The starting design is a 74-residue minibinder that lays its second and fourth helices against a patch of loops and strands on 2,3,4,5-tetrahydropyridine-2,6-dicarboxylate N-acetyltransferase. All structures and effects on binding described here are computed, and none has been tested by experiment.

Target sequence: MAQERFSNWQPPVFDERGMTKWMWMCQHRQNLKLGPLCDIGAFTYINAKEGVEIGERAQIGSHCSIYSVSTIDEKKGRVVIGKNARVGSHSVIMPGVSIGENAVVGAMSFVNADIPAGSVAVGCPARVIKKN

Starting binder: RSELERKIEALAEDPNLYPDYDRGSAINKLLGDAWIEDKDKEVEAVALKIIASDRFDERSKRVARTHLEVIRNN

Computed backbone of the complex, before any changes:
């Protein structure tokens, strides 16, 4: 996604594979909701089969995996990443997870539970370590 | 009744009360904002009410349990 630098933010354009020009991709993109000014890093994969919402000004790092469905544990559920949330690179977000507004998820985190708004969480599995 | 409690009860009546948020996300924000303001006892009390209530879905209860765990571990 384009970071705002005095230019208007535009929704992403997807090729036939679901890939954007910024090298992140989304399967089932009809179920993806993006707020304005969100920024998604290269090589991030989003499976939006059960819905994924990424809020205004949220920042998702590179190489993240955002799953609204998971065949390993047969979970499914809408993923919500709140306004201004930041998700560090190489993180995995599991089905049904809600990451709260202004939360920070550290790089290389495995997020299989909701993250309170305004918190900082890290690890595998991710645990809250402080208020932001 | 606290303002937080009133807002949570309103969400029990109208899951779409905050149009930019699904109910679980709205609960997460309301509890988180109160937690940031160091209202831990109020957050704990409201989280327990959500968990005990038949008026909230499992996602809402999971959000509440997460806040409760964070408060009790910090």
């Amino acid at each position: 996604m384009a970071q705002e630098r005095f230019s208007n933010w535009q929704p992403p354009v997807f090729d036939e594979r679901g890939m954007t020009k910024w090298m992140w991709m989304c399967q089932h993109r009809q179920n993806l909701k993006l707020g304005p000014l969100c920024d998604i890093g290269a090589f991030t994969y989003i499976n939006a089969k059960e819905g994924v919402e990424i809020g205004e000004r949220a920042q998702i790092g590179s190489h993240c995996s955002i799953y609204s469905v998971s065949t390993i544990d047969e979970k499914k559920g809408r993923v919500v990443i709140g306004k201004n949330a930041r998700v560090g690179s190489h993180s995995v977000i599991m089905p049904g997870v809600s990451i709260g507004e202004n939360a920070v998820v550290g790089a290389m985190s495995f997020v299989n539970a909701d993250i309170p708004a305004g918190s900082v969480a890290v690890g595998c599995p991710a645990r809250v370590i402080k208020k932001n | 009744r606290s303002e937080l409690e009133r807002k949570i009860e309103a969400l029990a009546e109208d899951p779409n009360l905050y149009p930019d948020y699904d109910r679980g996300s709205a609960i997460n924000k309301l509890l988180g904002d109160a937690w940031i303001e160091d209202k831990d006892k109020e957050v704990e009390a409201v989280a327990l009410k959500i968990i005990a209530s038949d008026r909230f879905d499992e996602r809402s209860k999971r959000v509440a349990r997460t806040h409760l765990e964070v408060i009790r571990n910090n």

From helix 2, the binder's N28, K29, W35 and I36 meet target E101, the I115–S119 stretch and K131. From helix 4, R59 and R62 make polar contacts with target G96, S98 and D114, while T66, H67 and V70 gather around target P116. Each step is compared with the parent, the best design up to that point, and all substitutions are in the binder.

The first step is W35→T/R59→I, and the modelled interface deteriorates sharply. In the parent, W35 rests against target S119 and K131, and R59 hydrogen-bonds to target S98. The variant cannot be placed reliably on the target, so its contacts are unknown, and the damage cannot be divided between the substitutions.

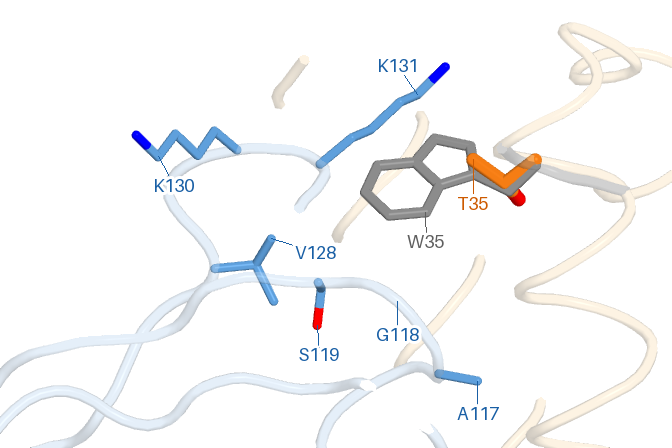
W35→T, overlaid on the parent's pose near target S119 and K131, with the old side chain gray, the new one orange and target residues blue. These views use one predicted model apiece and draw its polar contacts as dashes; the text follows the consensus of the predictions, so the two can differ.

With I36→V, the modelled interface improves. Isoleucine touches target G118 and K131, whereas valine, a carbon smaller, keeps only G118. Along the same helix, N28 gains packing against target A117 and gives up a hydrogen bond to the I115 backbone, suggesting that the helix settles a little differently. V36 is carried forward.

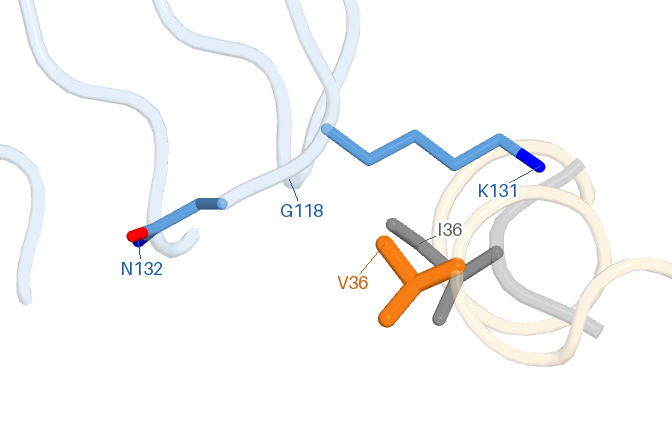
I36→V beside target G118, K131 and N132.

N28→S leaves the modelled interface about level. Asparagine lies against target A117 and hydrogen-bonds to its backbone, while the shorter serine only grazes target G100 and A117. That bond appears dispensable when the replacement is small and polar. The parent keeps N28.

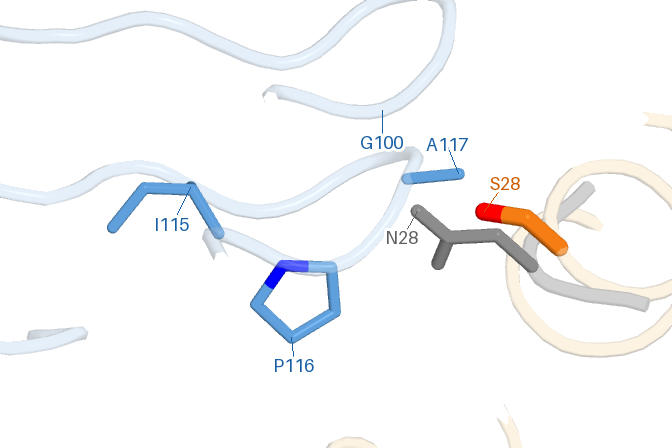
N28→S facing target G100 and I115–A117.

The modelled interface deteriorates with W35→Y. Tyrosine preserves both the backbone hydrogen bond to target K131 and the packing against it, but loses target S119. A single ring is probably too small to span the surface that tryptophan covers.

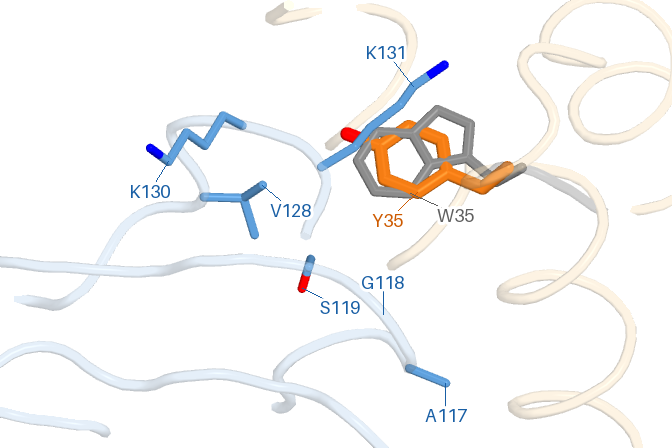
W35→Y with target S119, V128 and K131.

Next comes D20→E/V70→A, under which the modelled interface deteriorates. Loop position 20 has no persistent partner in either model. On helix 4, valine touches target P116 and V128, but alanine reaches only V128, which binder W35 now also contacts. Lost nonpolar contact with the proline is a plausible cause, though neither substitution is tested alone.

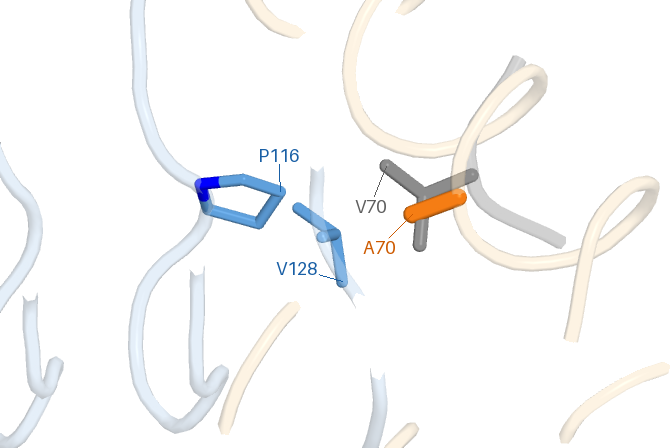
V70→A opposite target P116 and V128.

W35→A makes the modelled interface deteriorate severely. The hydrogen bond to target K131 survives, since it comes from the binder's backbone, but packing against target S119 and K131 disappears. Together with the tyrosine result, this suggests that the position's value lies in a broad side chain, with the penalty growing as the side chain shrinks.

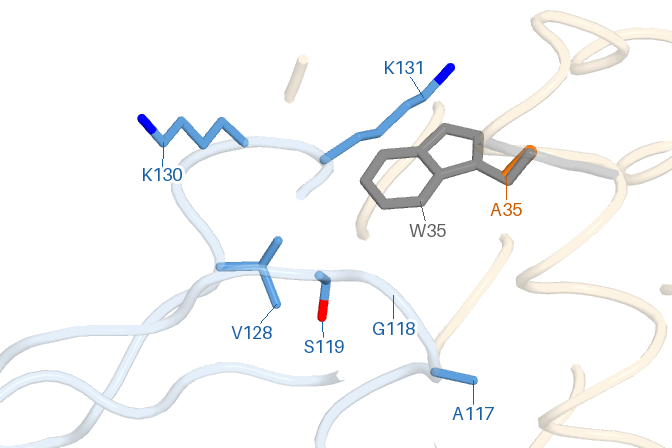
W35→A near target S119, V128 and K131.

On helix 4, V63→L improves the modelled interface greatly. Valine makes no lasting contact, while leucine extends a carbon farther and lies against target D114. Even a charged residue offers some surface for packing, and leucine may also shelter the salt bridge between that aspartate and binder R62. The gain comes although binder D22 now approaches the similarly charged target E53. This variant becomes the parent.

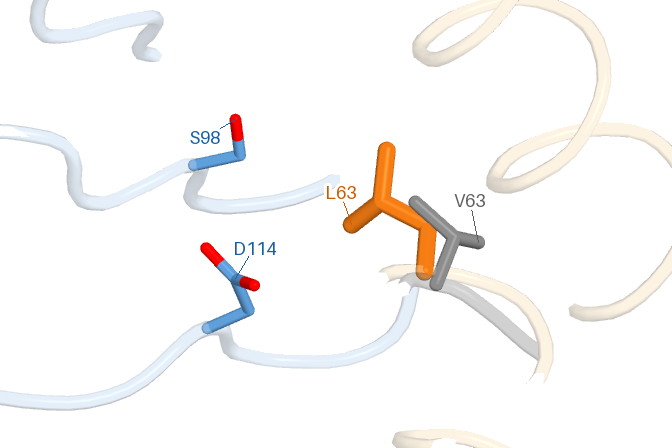
V63→L beside target S98 and D114.

With N28→E, the modelled interface deteriorates markedly. Glutamate retains the packing and backbone hydrogen bond at target A117 but loses P116. Elsewhere, binder D20 loses a salt bridge to target K83, W35 gains contact with target G118, and D22 leaves target E53. A long, charged side chain may fit poorly against this loop, though these mixed changes do not readily explain so large a decline.

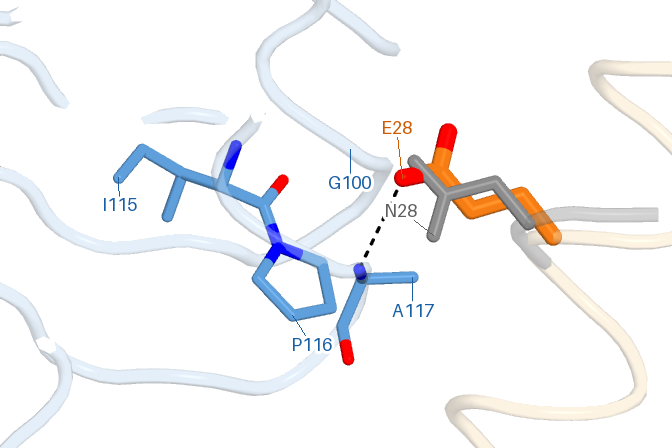
N28→E facing target G100 and I115–A117.

L63→Y follows, and the modelled interface deteriorates steeply. Tyrosine exchanges leucine's contact with target D114 for packing and a hydrogen bond at target S98, while binder N28 stops packing against target P116 and A117. The bulky ring may shift the binder enough to disturb helix 2, at a cost the new hydrogen bond does not repay.

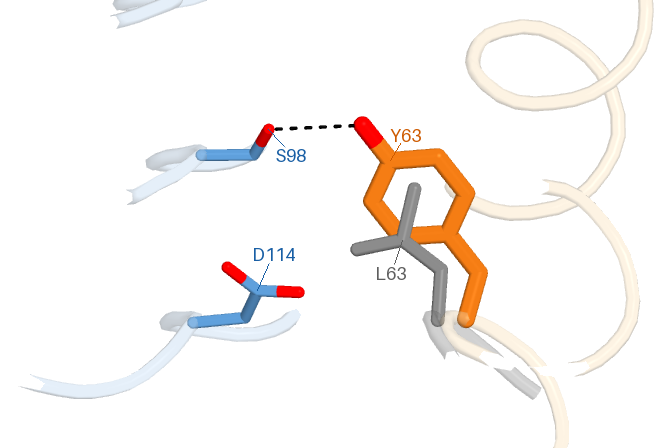
L63→Y with target S98 and D114.

Under N28→V/W35→Q, the modelled interface deteriorates drastically, and no dependable arrangement of the complex emerges. Valine cannot supply asparagine's side-chain hydrogen bond to target A117, and glutamine lacks the broad ring that covers target S119 and K131. The other results at position 35 make the loss of tryptophan a likely contributor, but valine's share is unknown.

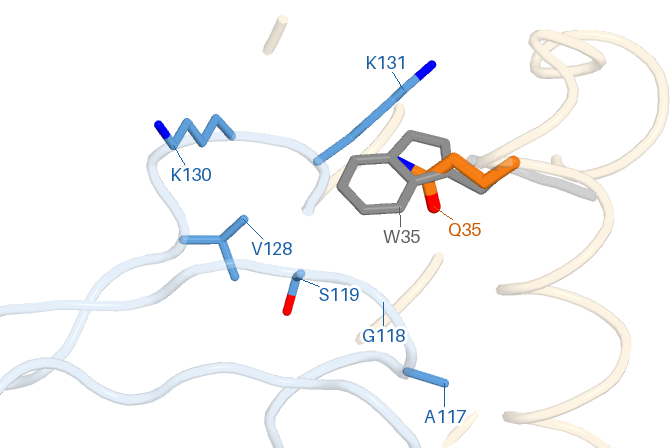
W35→Q, overlaid on the parent's pose near target S119, V128 and K131.

When R59→I is made alone, the modelled interface deteriorates heavily. Arginine hydrogen-bonds to target S98 despite lying near the positive target R78. Isoleucine removes that potential repulsion but finds no stable partner, and a regained bond from binder N28 to the target I115 backbone does not compensate. Arginine's reach and polar tip seem to outweigh its unfavorable neighbor.

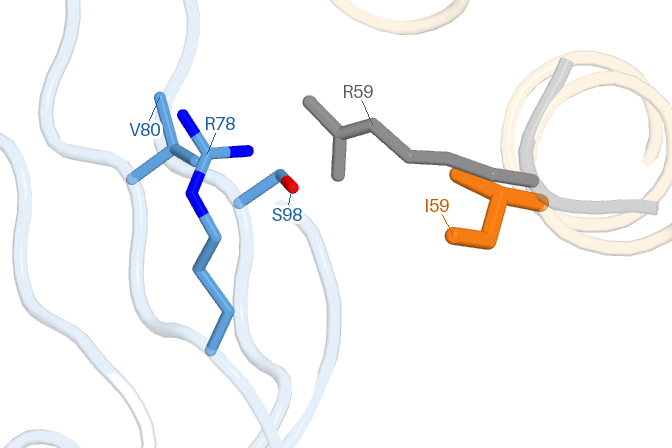
R59→I near target R78, V80 and S98.

The pair V36→Q/D38→W causes the modelled interface to deteriorate strongly. Glutamine replaces valine's packing at target G118 with a hydrogen bond to its backbone. In the loop after helix 2, tryptophan leans on target K131 where aspartate formed a salt bridge. Losing that charge pair may be the main cost, although the two effects are not separated.

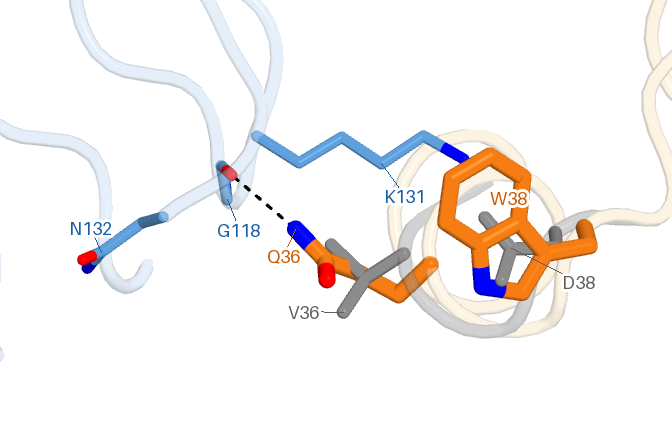
V36→Q/D38→W around target G118, K131 and N132.

After Y21→K, the modelled interface is essentially unchanged. From its loop, tyrosine lies against target K83 and E101 and hydrogen-bonds to the latter. Lysine instead forms a salt bridge with E101, while binder D20 loses its own with target K83. The gains and losses may roughly cancel, and Y21 stays.

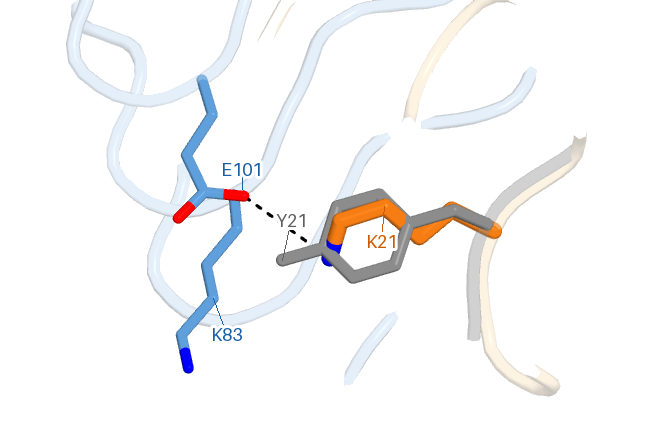
Y21→K beside target K83 and E101.

The modelled interface improves with N28→D/N74→Q. Aspartate, close to asparagine in shape, keeps the packing and backbone hydrogen bond at target A117, though not the contact with P116. At the binder's C terminus, glutamine just brushes target K131, where asparagine had no regular partner. Binder R62 also gains a hydrogen bond to target S98, and D22 moves away from target E53. Neither substitution can be credited alone, and both enter the parent.

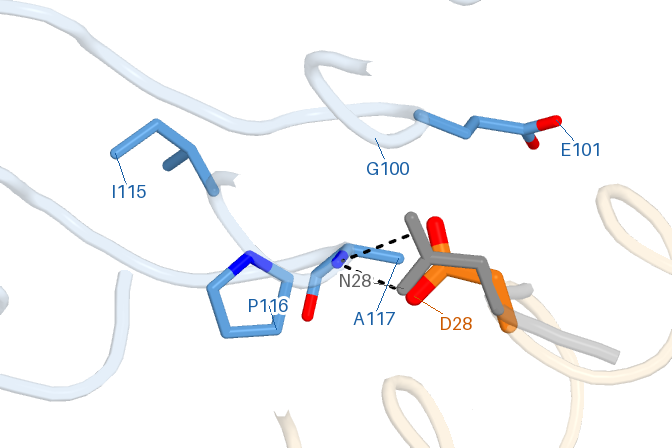
N28→D facing target G100, E101 and I115–A117.

With D28→L, the modelled interface deteriorates sharply. Leucine spreads over target S98, G100 and P116, but the contacts with A117 vanish, as does the bond from binder R62 to target S98. Because serine earlier gave up the A117 hydrogen bond without evident cost, the likelier problem is nonpolar bulk intruding among polar groups.

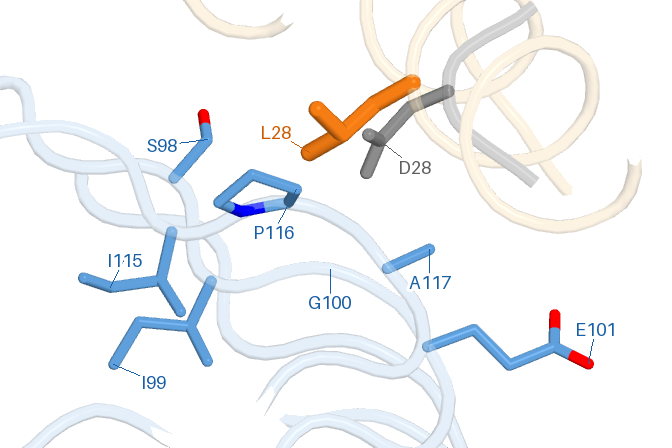
D28→L among target S98–E101 and I115–A117.

V36→T holds the modelled interface about steady. Threonine has nearly the same branched shape as valine and sits against target G118 as valine does, suggesting that size matters more here than a wholly nonpolar surface. V36 is retained.

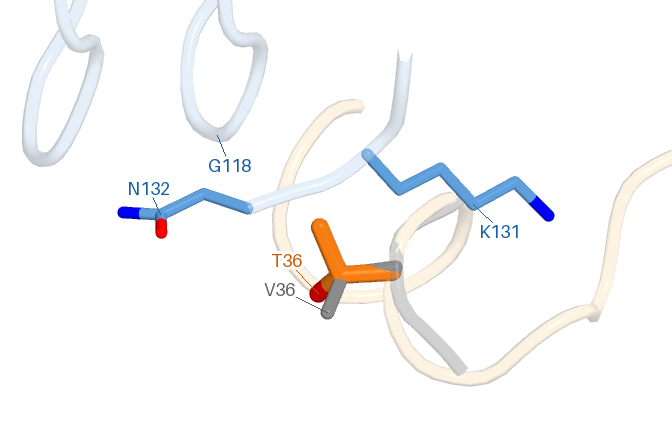
V36→T beside target G118, K131 and N132.

The best design overall is therefore the one carrying N28→D/I36→V/V63→L/N74→Q. Its interface is predicted with confidence and is greatly improved over that of the start.

Final binder: RSELERKIEALAEDPNLYPDYDRGSAIDKLLGDAWVEDKDKEVEAVALKIIASDRFDERSKRLARTHLEVIRNQ

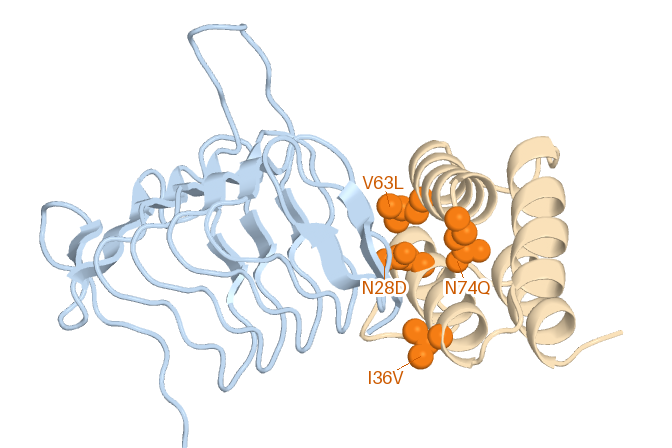
The final complex, with the target pale blue, the binder pale orange and the side chains that differ from the start shown as orange spheres.

Against this target, the predictions favor a binder built around tryptophan at 35 spanning target S119 and K131, arginine at 59 reaching target S98, and leucine at 63 resting on target D114. Smaller side chains at 35 and isoleucine at 59 fare poorly, while at 63 valine seems too short and tyrosine too bulky. Position 28 suits a compact polar residue beside target A117, such as aspartate, asparagine or serine, and glutamate and leucine are best avoided there. Position 36 suits a small branched residue, valine or threonine, against target G118, and position 21 accepts either tyrosine or lysine as a partner for target E101.

On the less certain evidence of paired substitutions, the predictions also favor keeping aspartate at 38 for target K131 and valine at 70 for target P116 and V128. Throughout, a new hydrogen bond or extra packing is no assurance of a better modelled interface when it displaces contacts that already fit.